# Nanobody variants against an immunity protein 45 domain-containing protein

Target, an immunity protein 45 domain-containing protein from Burkholderiaceae: MTNWKKLIESTDPEMKRGTLLRFAAGQPFESHVVMMVCEAPDKSDRLGLITISGYKAGINCYVVFPKETSPYYVSTRWLIDNWQLWVWPDGDVNEVEVHEPLNALEIE

Starting nanobody, numbered sequentially along the chain: EVQLVESGGGLVQPGRSLTLSCAASGFLSDDNAMGWYRQAPGKQRELVAAIPKTGTNYADSVKGRFTISRDNAKNSIYLQMNSLRPEDTALYYCARRDLRGFDGVKVYWGQGTQVTVSS

Modelled complex:
Amino acid sequence: MTNWKKLIESTDPEMKRGTLLRFAAGQPFESHVVMMVCEAPDKSDRLGLITISGYKAGINCYVVFPKETSPYYVSTRWLIDNWQLWVWPDGDVNEVEVHEPLNALEIE
Amino acid sequence: EVQLVESGGGLVQPGRSLTLSCAASGFLSDDNAMGWYRQAPGKQRELVAAIPKTGTNYADSVKGRFTISRDNAKNSIYLQMNSLRPEDTALYYCARRDLRGFDGVKVYWGQGTQVTVSS
């Protein structure tokens, strides 16, 4: 059971902590990776992404978003527009998928 | 530490052209996505153009007028800005995506170069 949808088709204007992003990748990751919107570890009141799938799961905040983003959410439009510089320069942002934060009762 | 130095800004009349340059310290390869951002007074910094591993990406407001290019041998990127308009007035920043060892990504910024389009 999955509720993955295309990021570019999302009607939610805000990506909050716990939001999941899945996309095709390569080295240093496997063929696909899942990252989660997280708090930045540097006490700067910024958000970032942490890898939660595969060999790199849980290792450091992958990226910290710039000050122009909110401490409470990442704008969906900002994330789409800035995908290639801030997240993954290869691939197609139209193929990125988004999932609501996980519901504990739906984890099997 | 990566340093980025922008140049080429100035005061120009509407309809004229400028070329911005950004020189990076250290090695530049196709794995280093780079781009130009701009910030007008009272507004958020916005993407103007990016040159990822392959291809290019432009903000809608500059498509057809601006061209980003990369010269890895000179560790530089360029922004050719044609048909400049008053709304292009902003501080233009170079940005570079670097891998931070095996664990993540850091985006570095330059100090910016001012472009002012005014009659």

All structures and changes in binding described here were predicted computationally rather than measured.

## K53L

Predicted binding was weaker with K53L than with the starting design, which served as the baseline. In the binder's CDR2, K53 had rested against target D90 and formed a salt bridge with it. Leucine has no charge to offer that carboxylate, which may explain the loss, though the candidate could not be placed reliably on the target.

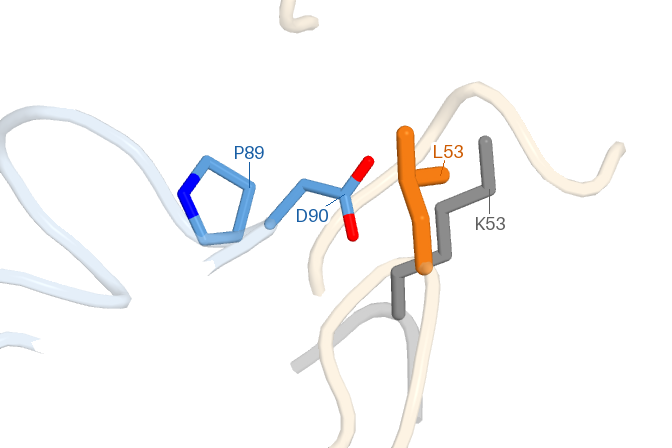
K53L beside target P89 and D90, with the old side chain gray, the new one orange and target residues blue. In every panel, a dashed line is a polar contact in that particular model; the text counts only contacts that most of the models share.

## V105G

V105G was computed to be strongly unfavorable. This CDR3 valine had shared a backbone hydrogen bond with target Y62 while lying against Y62 and V63, both strand residues. Glycine removes the side chain and frees the backbone, plausibly loosening that pairing. No dependable binding geometry emerged.

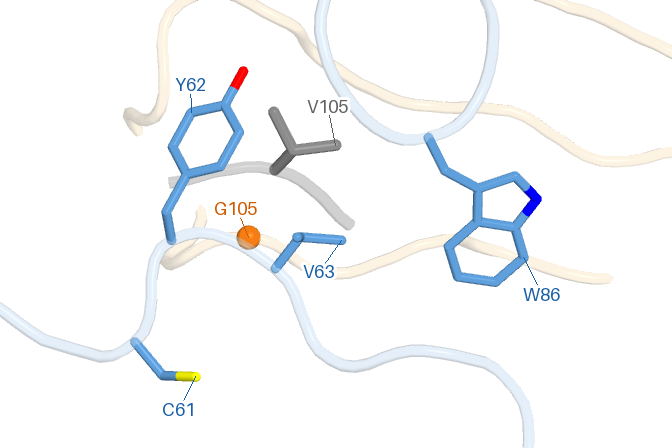
V105G with target C61, Y62, V63 and W86.

## K53R

Predicted affinity decreased with K53R. Arginine kept the positive charge that lysine had presented to target D90, so charge alone was apparently insufficient. The broader guanidinium group may have fitted poorly, but the modelled complex was too uncertain to tell.

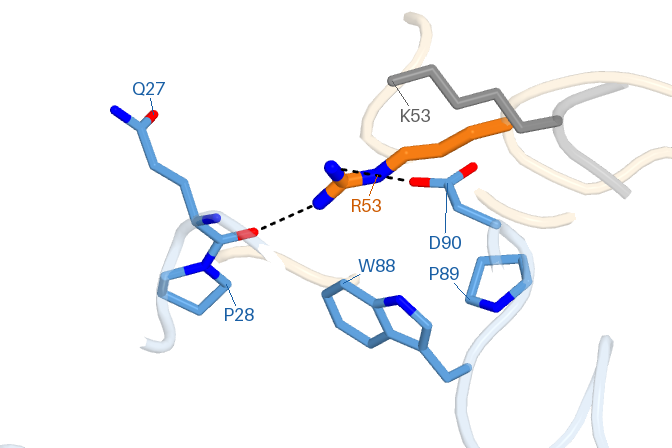
K53R near target P28, W88, P89 and D90.

## V105F

The V105F candidate was expected to be a much weaker binder. Valine's contacts with target Y62 and V63 gave way to an unresolved arrangement. Where two backbones approach closely enough to hydrogen-bond, a phenyl ring may be hard to accommodate.

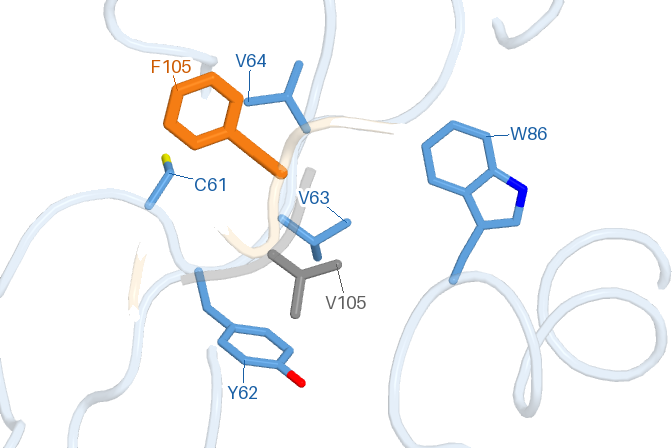
V105F alongside target Y62, V63, V64 and W86.

## G104D

With G104D, predicted affinity decreased sharply. Binder G104, in CDR3, had only grazed target Y62, and the candidate found no convincing placement. So slight a contact does not explain the loss. Glycine may have allowed a close approach or a backbone conformation that supported its neighbor V105.

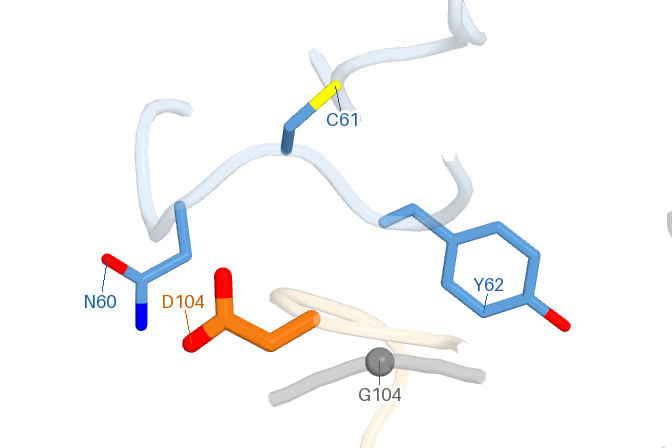
G104D laid onto the baseline's pose, near target N60, C61 and Y62.

## V107L

V107L left predicted binding essentially unchanged, and the edit was not kept. The CDR3 valine had touched W86 in a target helix, and leucine reached both W86 and L85. Elsewhere, binder R45 lost its packing and salt bridge with target E68, and binder K53 lost its bridge to D90. The gains and losses may have cancelled.

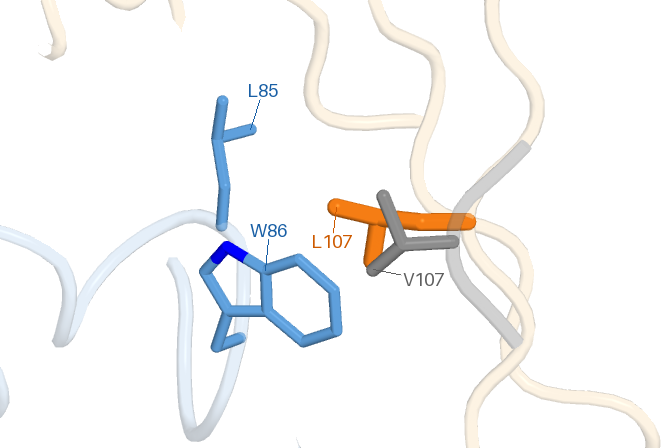
V107L against target L85 and W86.

## G35I

G35I was computed to be unfavorable. The CDR1 glycine had made only glancing contact with target L85. Although isoleucine suits a leucine neighbor chemically, there may have been too little room for it, and the candidate's orientation remained uncertain.

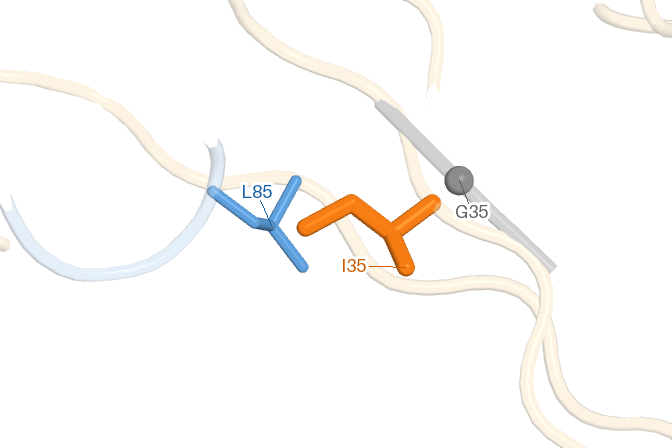
G35I superimposed on the baseline's pose beside target L85.

## V107D

Predicted binding was far weaker after V107D. The edit put a carboxylate where valine had met the indole of target W86, and no trustworthy complex resulted. Stripping water from a charge at a hydrophobic contact was probably costly.

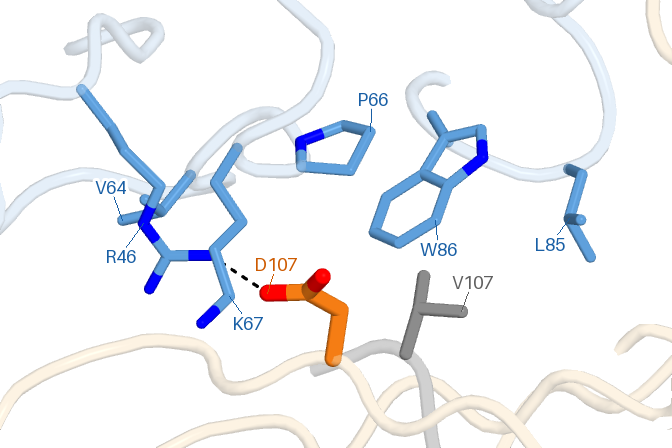
V107D among target residues including V64, P66, L85 and W86.

## K53E

K53E brought a large decrease in predicted affinity. The lysine that had paired with target D90 became an acid itself. The new contacts could not be established, but repulsion would explain why glutamate fared worse than either leucine or arginine.

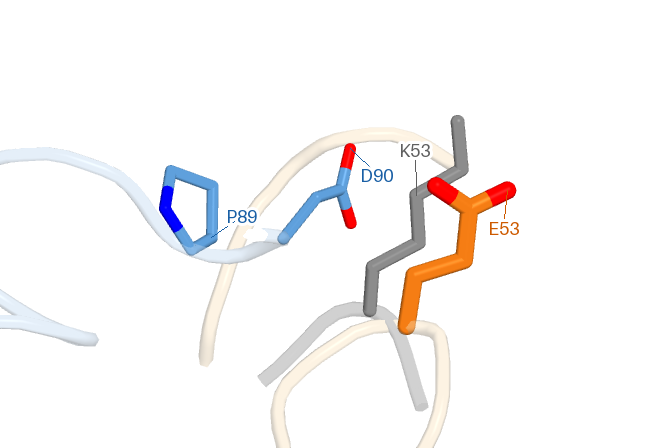
K53E next to target P89 and D90.

## V105L

A much weaker binder was expected from V105L. Leucine preserved the hydrophobic character that valine had brought to target Y62 and V63, yet gave no well-defined complex. The position seemed sensitive to shape, perhaps because valine is compact and its beta branch favors an extended backbone.

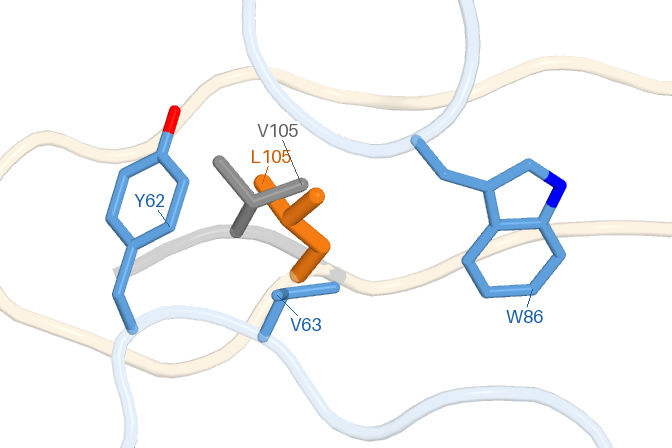
V105L with target Y62, V63 and W86.

## V107I

Predicted binding weakened with V107I. Whether valine's contact with target W86 survived was unclear, as the candidate could not be positioned with confidence. Since leucine had been tolerated, size alone was an unlikely cause, and the location of the added bulk may have mattered.

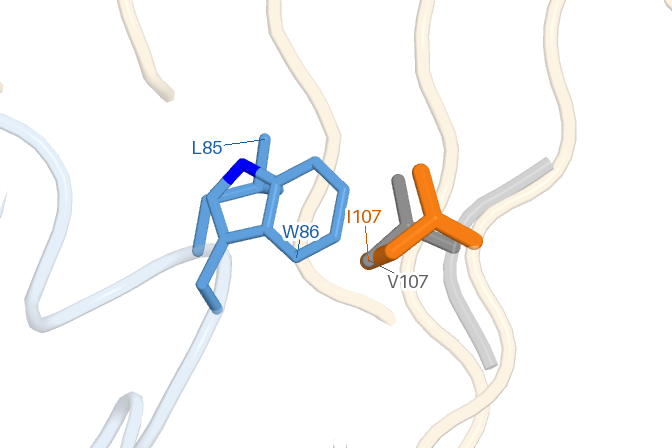
V107I beside target L85 and W86.

## V105S

V105S was computed to be highly unfavorable. Serine is small and polar, a poor substitute for the methyl groups that had met target Y62 and V63, and the binding mode was left undetermined. Together with glycine, phenylalanine and leucine, it suggested a need for both valine's shape and its nonpolar surface.

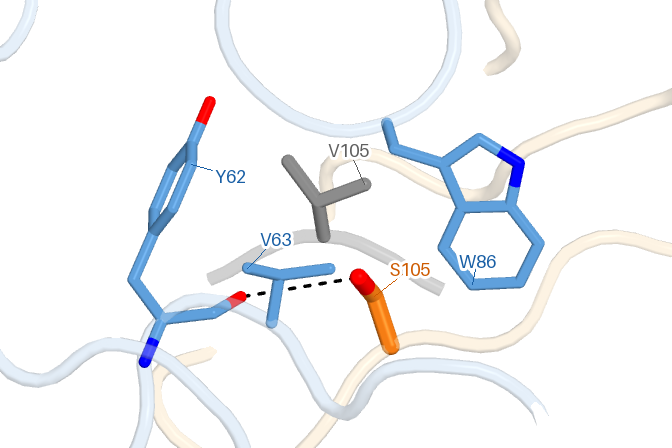
V105S near target Y62, V63 and W86.

## R97L

Predicted affinity decreased steeply with R97L. From CDR3, R97 had hydrogen-bonded to target Y62 and to the backbone of L85 and V87, while lying against L85 and P89. A leucine side chain can donate no hydrogen bonds, so this link between the target's strand and helix was probably lost. No reliable arrangement took its place.

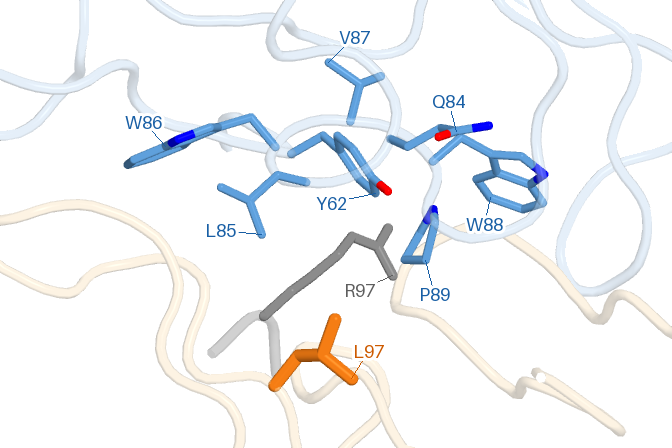
R97L amid target residues including Y62, L85, V87 and P89.

## L99Y

Predicted binding was stronger with L99Y, and this candidate became the baseline. The CDR3 leucine had made no consistent contact, whereas tyrosine settled against target P28, in a loop, and Y62. Aromatic rings pair well with both proline and other aromatics, a likely source of the gain. It came even though binder Y37 lost its contact with target L85 and binder K53 lost its salt bridge to D90, suggesting that the bridge was dispensable in this setting.

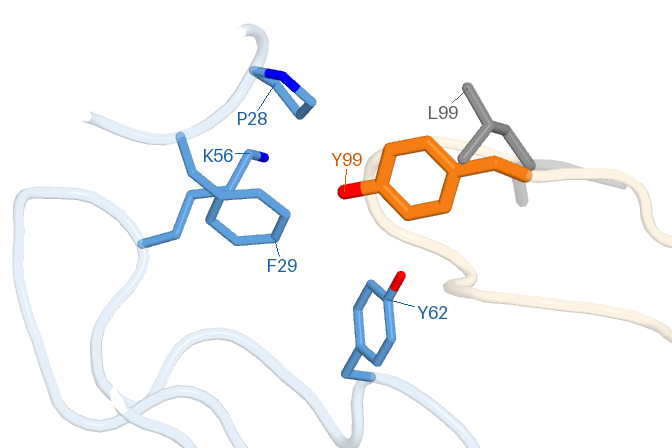
L99Y with target P28, F29, K56 and Y62.

## Y99I

Against the new baseline, Y99I was computed to be unfavorable, so tyrosine stayed. The contacts with target P28 and Y62 disappeared, and isoleucine, like leucine, found no lasting partner. Binder Y37 regained target L85 and binder D103 met target K56, but these apparently did not make up for the ring.

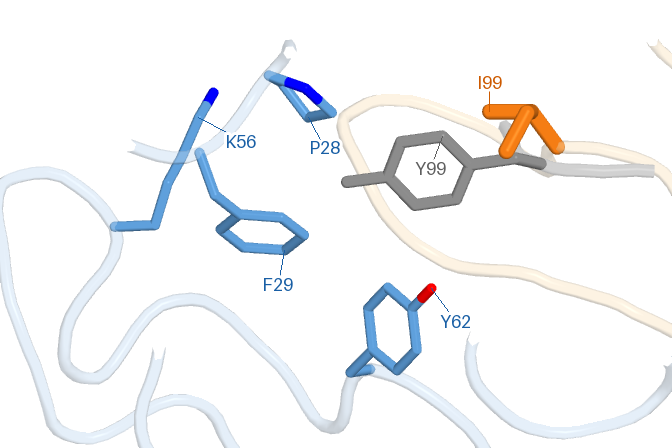
Y99I near target P28, F29, K56 and Y62.

## P52T

Predicted affinity increased with P52T, which joined L99Y in the baseline. The CDR2 threonine touched target Q84 and P89 just as proline had, so the local contacts did not explain the gain. Farther away, binder F102 picked up target I59. Releasing proline's backbone constraint may have let the loops seat differently.

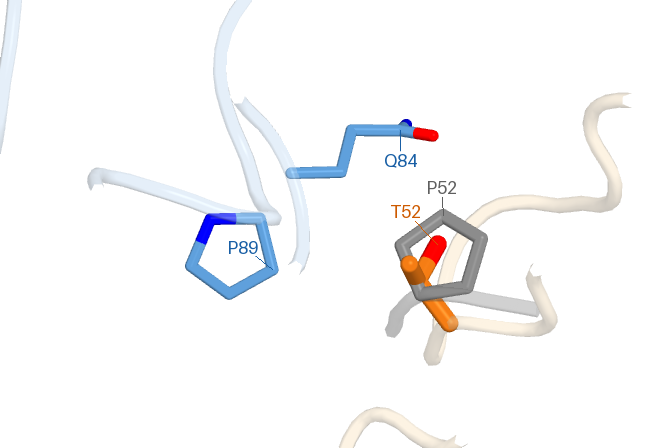
P52T against target Q84 and P89.

## F102T

F102T made no appreciable difference to predicted binding, and the baseline kept phenylalanine. This CDR3 ring had covered target loop residues Y55, K56 and I59, while threonine retained only I59. The contacts with Y55 and K56 therefore seemed to add little on balance.

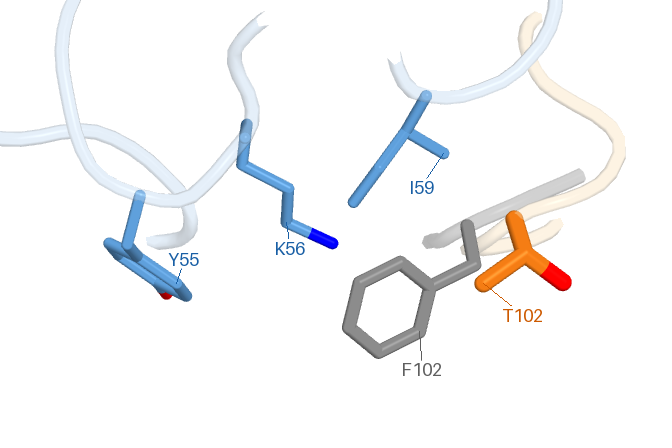
F102T beside target Y55, K56 and I59.

## P52T+L99Y

The best design overall carried P52T+L99Y and was expected to be a much stronger binder than the start, although its interface was modelled with only moderate confidence.

Final sequence: EVQLVESGGGLVQPGRSLTLSCAASGFLSDDNAMGWYRQAPGKQRELVAAITKTGTNYADSVKGRFTISRDNAKNSIYLQMNSLRPEDTALYYCARRDYRGFDGVKVYWGQGTQVTVSS

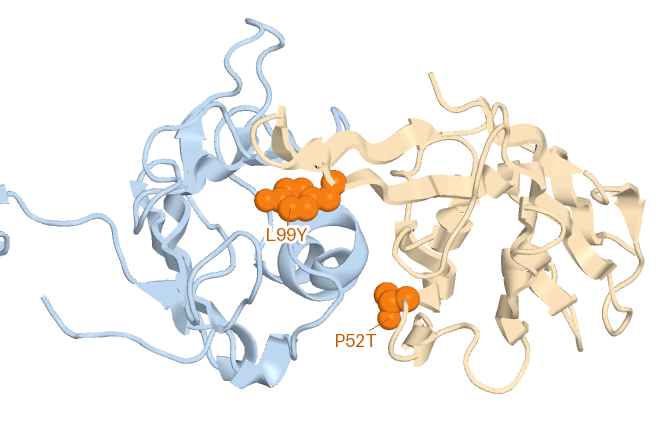
The whole final complex, with the target pale blue, the binder pale orange and the P52T+L99Y side chains as orange spheres.

## What this target wants from a binder

The predictions favored a binder that joined the target's strand at Y62 and V63 to its helix around L85 and W86. CDR3 did much of this work, with arginine at 97 for hydrogen bonds, valine at 105 against the strand and glycine beside it at 104. Tyrosine at 99 reached target P28 and Y62 where the aliphatic residues tried did not. Position 107 accepted valine or leucine against target W86, while 102 did not need a ring.

In CDR2, the predictions preferred threonine to proline at 52, and lysine to the alternatives tried at 53, even though its salt bridge did not persist. The binder's framework also took part, through residues that were never varied. Y37 hydrogen-bonded to target N82 and W86, W109 lay against target W86, and Q44 and R45 engaged the backbone and carboxylate of target E68, respectively.

The edits most clearly to avoid, by these predictions, were acids at binder positions 53, 104 and 107, leucine at 97, and every replacement tried at 105. Isoleucine at 35 or 107 carried a smaller but clear predicted penalty, suggesting that added hydrophobic bulk helped only where its shape suited the target's surface.